# Nanobody variants against a bacterial nucleotidyltransferase domain

The site presented a mixed chemical problem: a helix bearing both positive and negative side chains lay beside a short, largely hydrophobic strand. A binder had to cover nonpolar surface while accommodating nearby charges that would otherwise be solvated by water. The target was a bacterial nucleotidyltransferase domain-containing protein, and the binder was a nanobody.

Target sequence: MLQIKKSLETMTDRLVREFNPEKIILFGSYAWGTPHRHSDVDILVIVKSADVPPTRRAARAYRCLQGLGIPAEIIVSTSQELERYRSVPASLTRRILEKGKVLYG

Starting nanobody: QLQLVESGGGLVQAGGSLRLSCTASGSTGGMGWFRQGPGKEREFVAYIGYSDGGTYYADSVKGRFTISRDNAKNTLYLQMNSLKSEDTAVYYCAARDFEDDLIEIVWGKGTRVTVSS

The predicted pose of the binder on its target:
Amino acid sequence: MLQIKKSLETMTDRLVREFNPEKIILFGSYAWGTPHRHSDVDILVIVKSADVPPTRRAARAYRCLQGLGIPAEIIVSTSQELERYRSVPASLTRRILEKGKVLYG
Amino acid sequence: QLQLVESGGGLVQAGGSLRLSCTASGSTGGMGWFRQGPGKEREFVAYIGYSDGGTYYADSVKGRFTISRDNAKNTLYLQMNSLKSEDTAVYYCAARDFEDDLIEIVWGKGTRVTVSS
Repeated sequence: MLQIKKSLETMTDRLVREFNPEKIILFGSYAWGTPHRHSDVDILVIVKSADVPPTRRAARAYRCLQGLGIPAEIIVSTSQELERYRSVPASLTRRILEKGKVLYG
Repeated sequence: QLQLVESGGGLVQAGGSLRLSCTASGSTGGMGWFRQGPGKEREFVAYIGYSDGGTYYADSVKGRFTISRDNAKNTLYLQMNSLKSEDTAVYYCAARDFEDDLIEIVWGKGTRVTVSS
């Protein structure tokens, strides 16, 4: 857990620099489950606005996290997209907001 | 348990300056300042990164506020210049906690800043 905390700090810093987000939330097994050594680190990055589709935003996120050596799944959504369930299903959105671990914001 | 204690709040005239301090009882990850104005939700003010010490600011405070950290004193600062009435709020220090093998944000009790015209 200590090694992952240091990696999460670096991931958070890089994502803040890249996206200037409103919030970053850890979800999935590292937030509310029992992670295994092959488990992804699941991150939701919430931004005020975006001028490109979610897949392009995710690609930017993966590029800015290169070299960390930890498997991660990154979703970059606007607040509006989350409210309309366009990027993340409603049941998962609710779980992330209720049970996720806030890393930033 | 990580504890954060803010200080430096007070009453100041518009255009004036204040420096807020936040002393941490132990090791932290990234740290930041948030504020809650009357009848408003808590909002982001400034963040200083753990790994590279990079600083980030809300648009409403850019150019007026400066966040910094003194690792030797385990203290986070917020220098607030050119204060406006809109800056009136309770200011909270926040940090990621490393000490208990938990991933969580720890919050201070806050320090009140009142900007009079």

All structures and binding outcomes were computed, and none was measured. Numbering runs sequentially along each chain and follows no antibody scheme; CDR1, CDR2 and CDR3 are the nanobody's binding loops. Each candidate was compared with the baseline, the best design up to that point.

## 1. Tryptophan in place of Asp101

Binder Asp101, in CDR3, only grazed target Met1 and Lys5. Against the target, tryptophan here made for a worse predicted binder, and the starting design remained the baseline. The candidate could not be placed reliably. The lost negative charge or the added bulk may have been unfavorable near this lysine-bearing end of the helix.

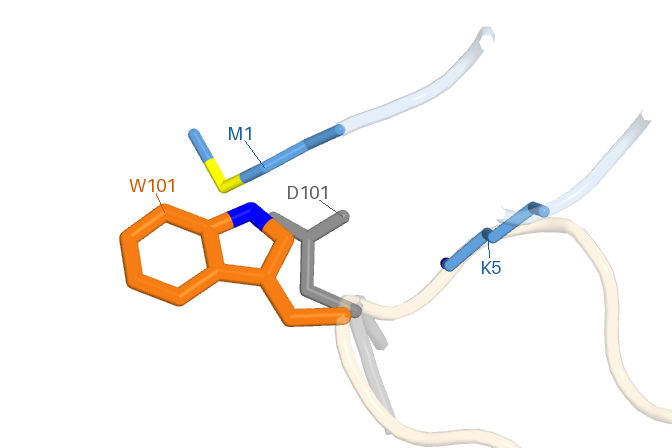
Tryptophan (orange) in place of binder Asp101 (gray), with target Met1 and Lys5 in blue. These views use one predicted model apiece and draw its polar contacts as dashes; the discussion ignores those that don't recur across predictions.

## 2. Tyrosine in place of Ser51

Binder Ser51, in CDR2, rested against target Thr10 and formed both backbone and side-chain hydrogen bonds to target Asp13. Tyrosine hurt predicted binding and was not kept. No dependable bound arrangement emerged, but a large ring probably could not reproduce serine's close approach to the helix.

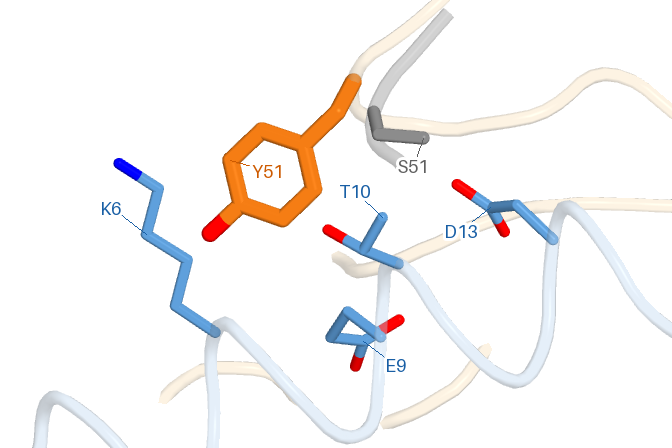
Tyrosine in place of binder Ser51, with target Lys6, Glu9, Thr10 and Asp13.

## 3. Histidine in place of Ser51

This mutation replaced the same serine, with its contacts to target Thr10 and Asp13. When histidine was introduced into the baseline, predicted binding declined sharply, and serine stayed. The geometry of the complex was uncertain. Since histidine and tyrosine can both form hydrogen bonds, their size and shape were the likelier difficulty.

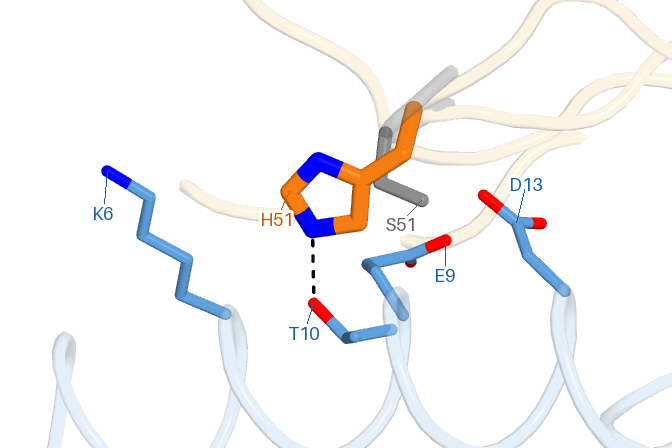
Histidine in place of binder Ser51, with target Lys6, Glu9, Thr10 and Asp13.

## 4. Glutamine in place of Leu102

Binder Leu102, in CDR3, met target Lys5 through a backbone hydrogen bond. Glutamine improved modelled binding and entered the baseline. The backbone bond persisted, and binder Phe98 gained a contact with target Leu2. A polar side chain may have suited these charged surroundings better than a leucine with no evident packing partner.

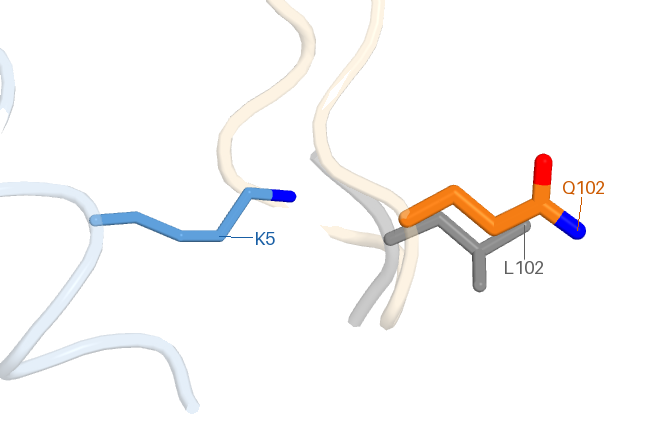
Glutamine in place of binder Leu102, with target Lys5.

## 5. Tryptophan in place of Tyr47

Binder Tyr47, at the entrance to CDR2, spanned helix and strand, hydrogen bonding to target Asp13 and lying against target Tyr104. Tryptophan made for a far worse predicted binder and was discarded. Its contacts could not be assigned with confidence. The larger ring system lacks a hydroxyl and presumably could not satisfy both partners at once.

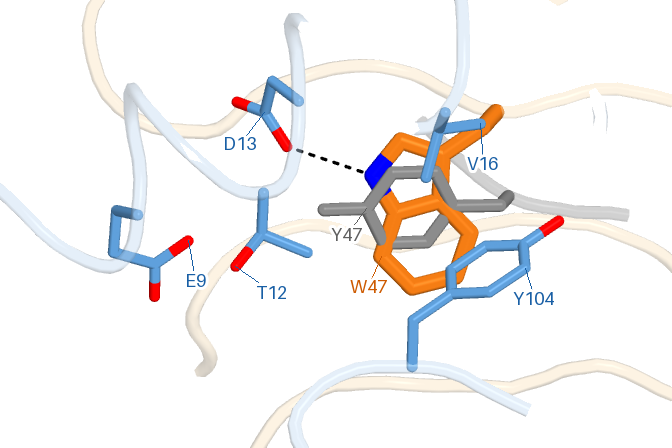
Tryptophan in place of binder Tyr47, with target Asp13, Val16, Tyr104 and their neighbors.

## 6. Serine in place of Gly30

Binder Gly30, in CDR1, made a backbone hydrogen bond to target Glu9. Serine hurt computed binding, so glycine was retained. The candidate nevertheless kept that bond and added others to target Glu9 and Asp13, with further packing elsewhere. These contacts did not explain the decline, although backbone strain or the cost of desolvating polar groups might have contributed.

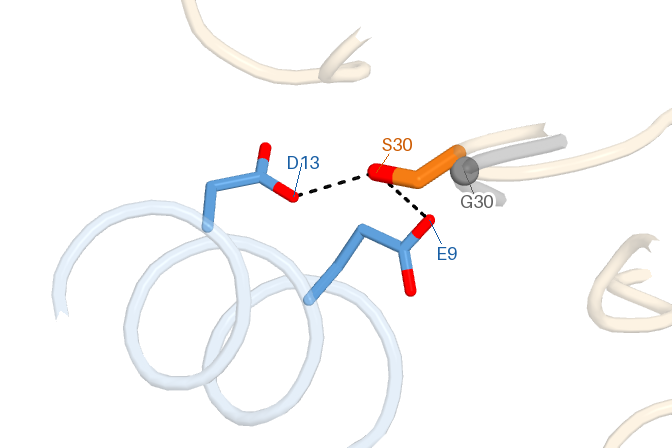
Serine in place of binder Gly30, with target Glu9 and Asp13.

## 7. Aspartate in place of Phe98

Binder Phe98, in CDR3, lay across target Leu2, Lys5, Lys6 and Glu9. When aspartate was introduced, predicted binding fell steeply, and the baseline stood. No reliable complex was obtained. The phenyl ring had probably covered the leucine and the hydrocarbon portions of the charged side chains, which a short carboxylate could not do even with lysines nearby.

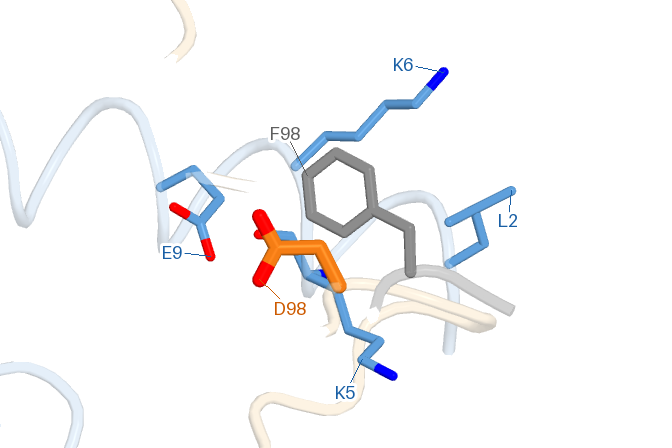
Aspartate in place of binder Phe98, laid onto the earlier design's pose, with target Leu2, Lys5, Lys6 and Glu9.

## 8. Serine in place of Asp101

Binder Asp101 still made only glancing contact with target Met1 and Lys5. Serine worsened modelled binding and was not adopted. It merely brushed target Met1. Despite some packing gains elsewhere, binder Asp97 lost its backbone bond to target Lys5, and binder Phe98 lost target Leu2 and Lys6. With both a large and a small replacement disfavored, aspartate may have helped to position the loop through its charge.

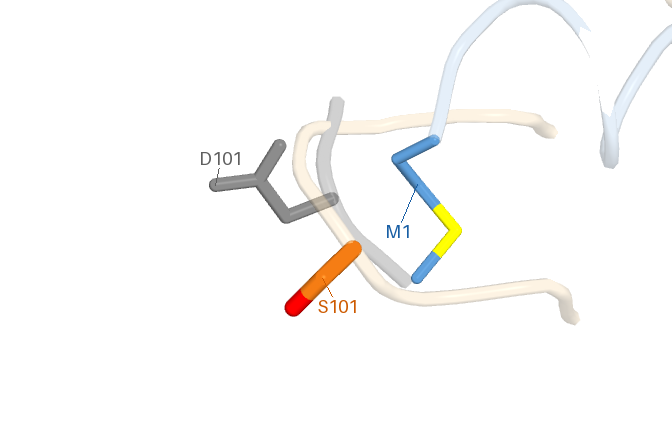
Serine in place of binder Asp101, with target Met1.

## 9. Glutamate in place of Gln102

Binder Gln102 held the backbone hydrogen bond to target Lys5. Against the target, glutamate made for a better predicted binder and became part of the baseline. It preserved that bond and added a salt bridge to target Lys101. Because glutamine and glutamate are nearly the same size, the negative charge was the likely source of the gain.

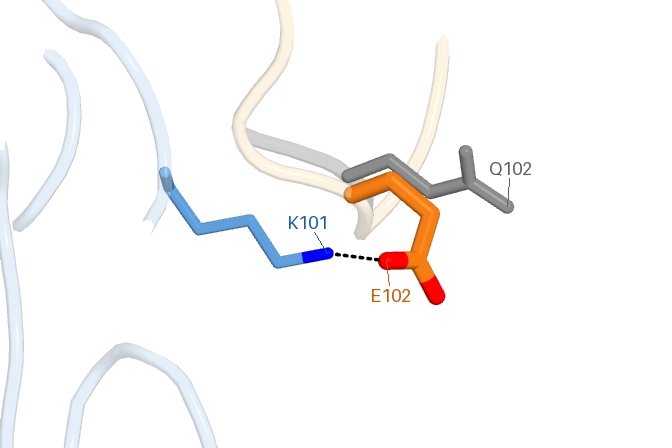
Glutamate in place of binder Gln102, with target Lys101.

## 10. Aspartate in place of Glu104

Binder Glu104, in CDR3, had no consistent contact with the target. Shortening it to aspartate hurt predicted binding severely, and glutamate stayed. The new residue formed a salt bridge to target Lys101, while binder Ser51 lost its packing against target Thr10. These changes did not readily account for so large a decline.

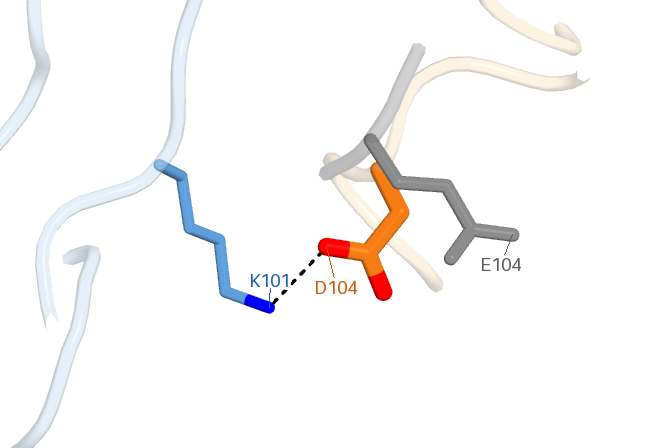
Aspartate in place of binder Glu104, with target Lys101.

## 11. Serine in place of Asp100

Binder Asp100, in CDR3, engaged target Lys5 through a backbone hydrogen bond and a salt bridge. When serine was introduced, computed binding declined greatly, and the mutation was dropped. The backbone bond survived, but the salt bridge disappeared, as did packing between binder Asp101 and target Met1. Losing the charge pair was the most plausible cause.

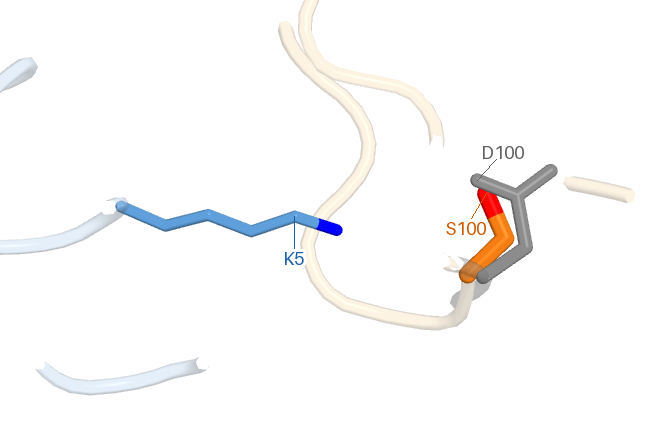
Serine in place of binder Asp100, with target Lys5.

## 12. Arginine in place of Asp52

Binder Asp52, in CDR2, formed a salt bridge to target Arg17 while sitting close to the like charge of target Asp13. Arginine greatly worsened predicted binding and was rejected. Its placement was unresolved. Reversing the charge could have relieved one repulsion, but it probably exchanged the salt bridge for another repulsion and added bulk as well.

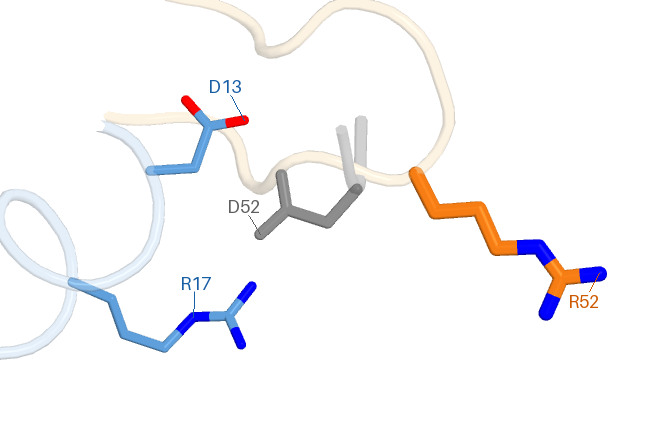
Arginine in place of binder Asp52, laid onto the earlier design's pose, with target Asp13 and Arg17.

## 13. Proline in place of Arg96

Binder Arg96, near the start of CDR3, lay against target Glu9 and Leu103, forming a salt bridge with the former and a hydrogen bond to the latter's backbone. Proline made for a much worse predicted binder, leaving the baseline unchanged. No trustworthy pose resulted. Proline could supply neither polar link, and its ring may also have distorted the loop.

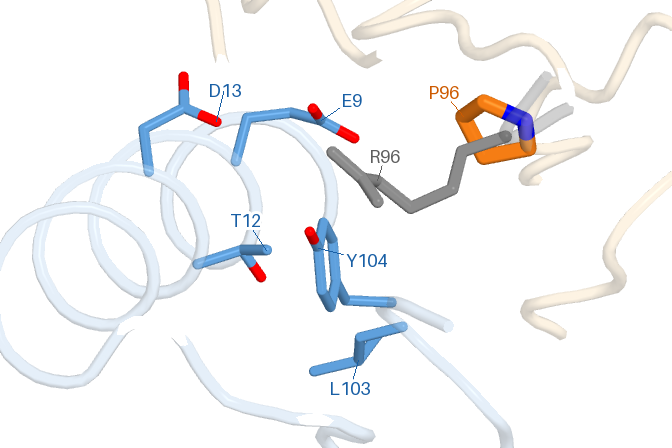
Proline in place of binder Arg96, laid onto the earlier design's pose, with target Glu9, Thr12, Leu103 and their neighbors.

## 14. Glutamate in place of Tyr56

Binder Tyr56, at the far edge of CDR2, leaned on target Val16 and Arg17. Glutamate hurt modelled binding badly and was not kept. The bound arrangement was indeterminate. Any attraction to the arginine apparently failed to replace a broad aromatic surface, and a carboxylate would be a poor neighbor for valine.

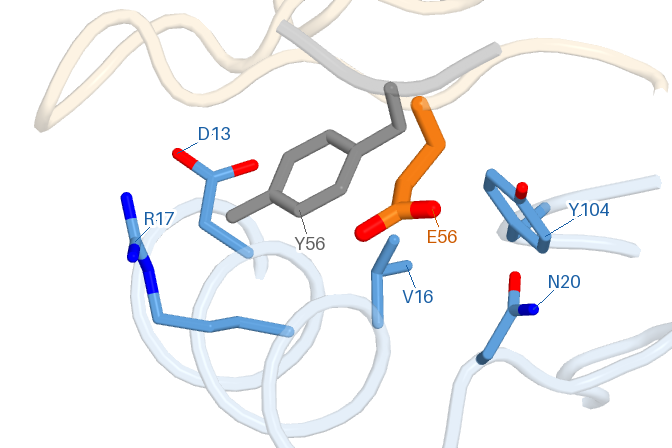
Glutamate in place of binder Tyr56, with target Asp13, Val16, Arg17, Asn20 and Tyr104.

## 15. Glycine in place of Tyr50

Binder Tyr50, in CDR2, pressed against target Glu9 and made a backbone hydrogen bond to target Asp13. When glycine was introduced, predicted binding dropped sharply, so tyrosine remained. Only the backbone bond persisted at this position. Contacts also shifted in CDR3, where binder Phe98 gained a backbone bond to target Lys5 but lost target Leu2 and Lys6. The tyrosine ring may therefore have braced the adjacent loop as well as covering the helix.

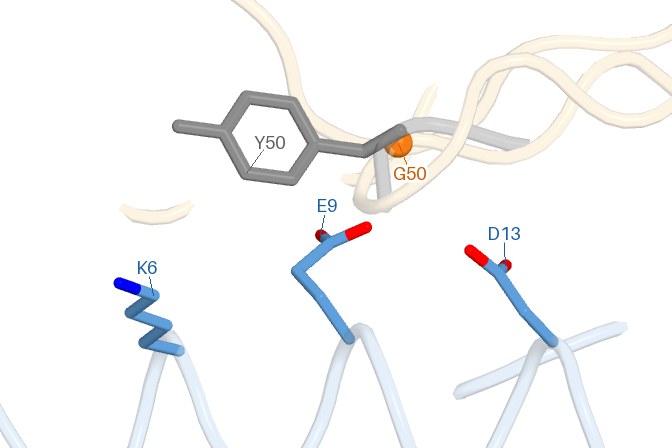
Glycine in place of binder Tyr50, with target Lys6, Glu9 and Asp13.

## 16. Asparagine in place of Gly49

Binder Gly49, in CDR2, made only marginal contact with target Asp13. Asparagine greatly worsened computed binding and was set aside. The candidate could not be positioned with confidence. Glycine may have occupied a space too tight for a side chain, or allowed a backbone shape that the loop needed.

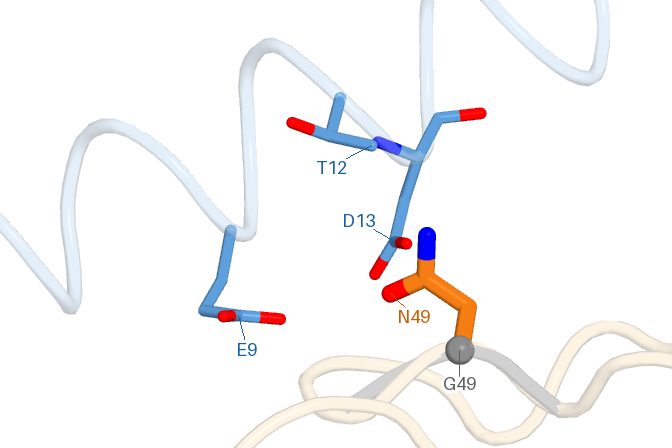
Asparagine in place of binder Gly49, laid onto the earlier design's pose, with target Glu9, Thr12 and Asp13.

## 17. Arginine in place of Tyr47

Binder Tyr47 still hydrogen bonded to target Asp13 and rested against target Tyr104. Arginine made for a worse predicted binder and was not carried forward. It kept the packing and formed salt bridges to target Glu9 and Asp13, while contacts elsewhere were both gained and lost. Together with the tryptophan result, this suggested that tyrosine's particular fit mattered more than extra charge pairs.

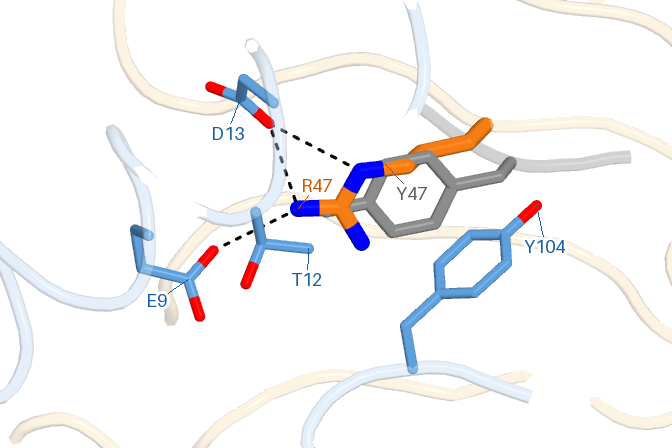
Arginine in place of binder Tyr47, with target Glu9, Thr12, Asp13 and Tyr104.

## 18. Tyrosine in place of Glu102

Binder Glu102 combined a backbone bond to target Lys5 with a salt bridge to target Lys101. Tyrosine hurt predicted binding severely, and glutamate was retained. No well-defined complex emerged. Tyrosine could not form the salt bridge, and the series at this position suggested a preference for flexible polar side chains, especially acidic ones, over hydrophobic or aromatic ones.

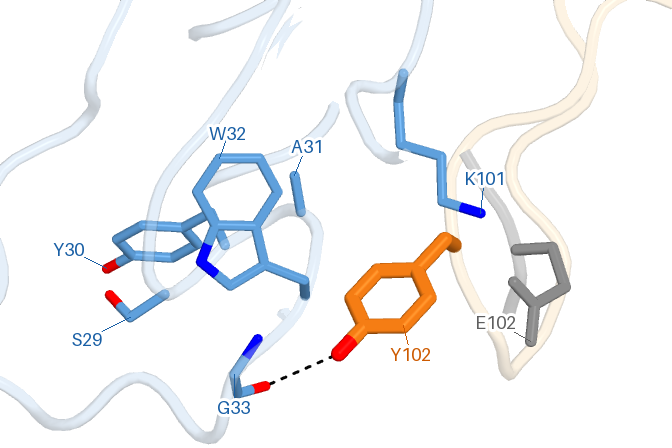
Tyrosine in place of binder Glu102, with target Tyr30, Trp32, Lys101 and their neighbors.

## 19. Threonine in place of Ile105

Binder Ile105, near the end of CDR3, sat against target Val102. When threonine was introduced, predicted binding improved, and the mutation joined the baseline. Threonine scarcely reached the valine, but binder Phe44, Tyr50 and Ile103 gained contacts with target Gly105, Lys6 and Tyr30, respectively. The smaller side chain may have let the wider interface settle more closely.

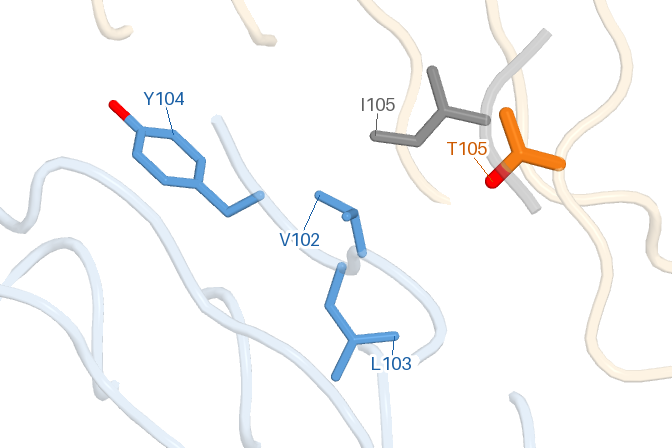
Threonine in place of binder Ile105, with target Val102, Leu103 and Tyr104.

## The resulting design and the site's preferences

Candidate 19 was the best overall and was predicted to bind far better than the start, with a confidently modelled interface. It carried glutamate in place of Leu102 and threonine in place of Ile105.

Final nanobody: QLQLVESGGGLVQAGGSLRLSCTASGSTGGMGWFRQGPGKEREFVAYIGYSDGGTYYADSVKGRFTISRDNAKNTLYLQMNSLKSEDTAVYYCAARDFEDDEIETVWGKGTRVTVSS

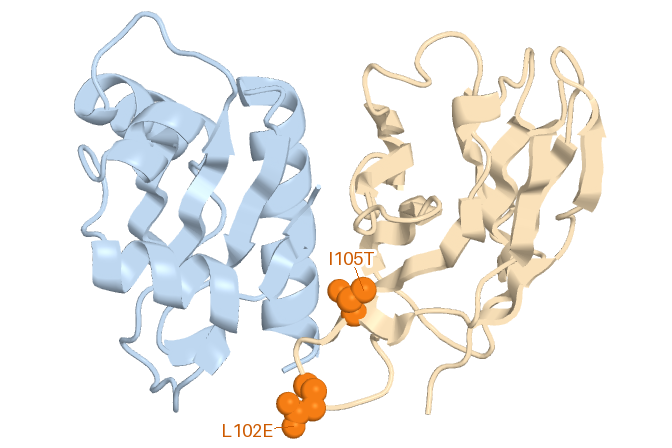
The final complex, with the target in pale blue, the binder in pale orange and the side chains that differ from the start as orange spheres.

The predictions favored aromatic cover along the target helix, supplied by binder Phe98, Tyr50 and Tyr56, with binder Tyr47 and Arg96 linking helix to strand. Binder Phe34, Phe44 and Ile103 added packing but were never varied. Close to target Glu9 and Asp13, the small binder residues Gly30, Gly49 and Ser51 were preferred.

They also favored acidic side chains facing the target's positive charges: binder Asp52 at target Arg17, binder Asp100 and Asp101 near target Lys5, and binder Glu102 and Glu104 near target Lys101. In the final model, that last lysine paired with binder Glu104 instead of Glu102, so the acidic patch may have mattered more than one fixed pairing. At binder position 105, threonine was preferred to isoleucine.

The predictions argued against enlarging the small residues, replacing the tested aromatics or binder Arg96, and removing, reversing or shortening the acidic groups where this was tried. Added hydrogen bonds or salt bridges were not sufficient grounds for a mutation, since candidates that gained them at binder positions 30, 47 and 104 were all expected to bind less well.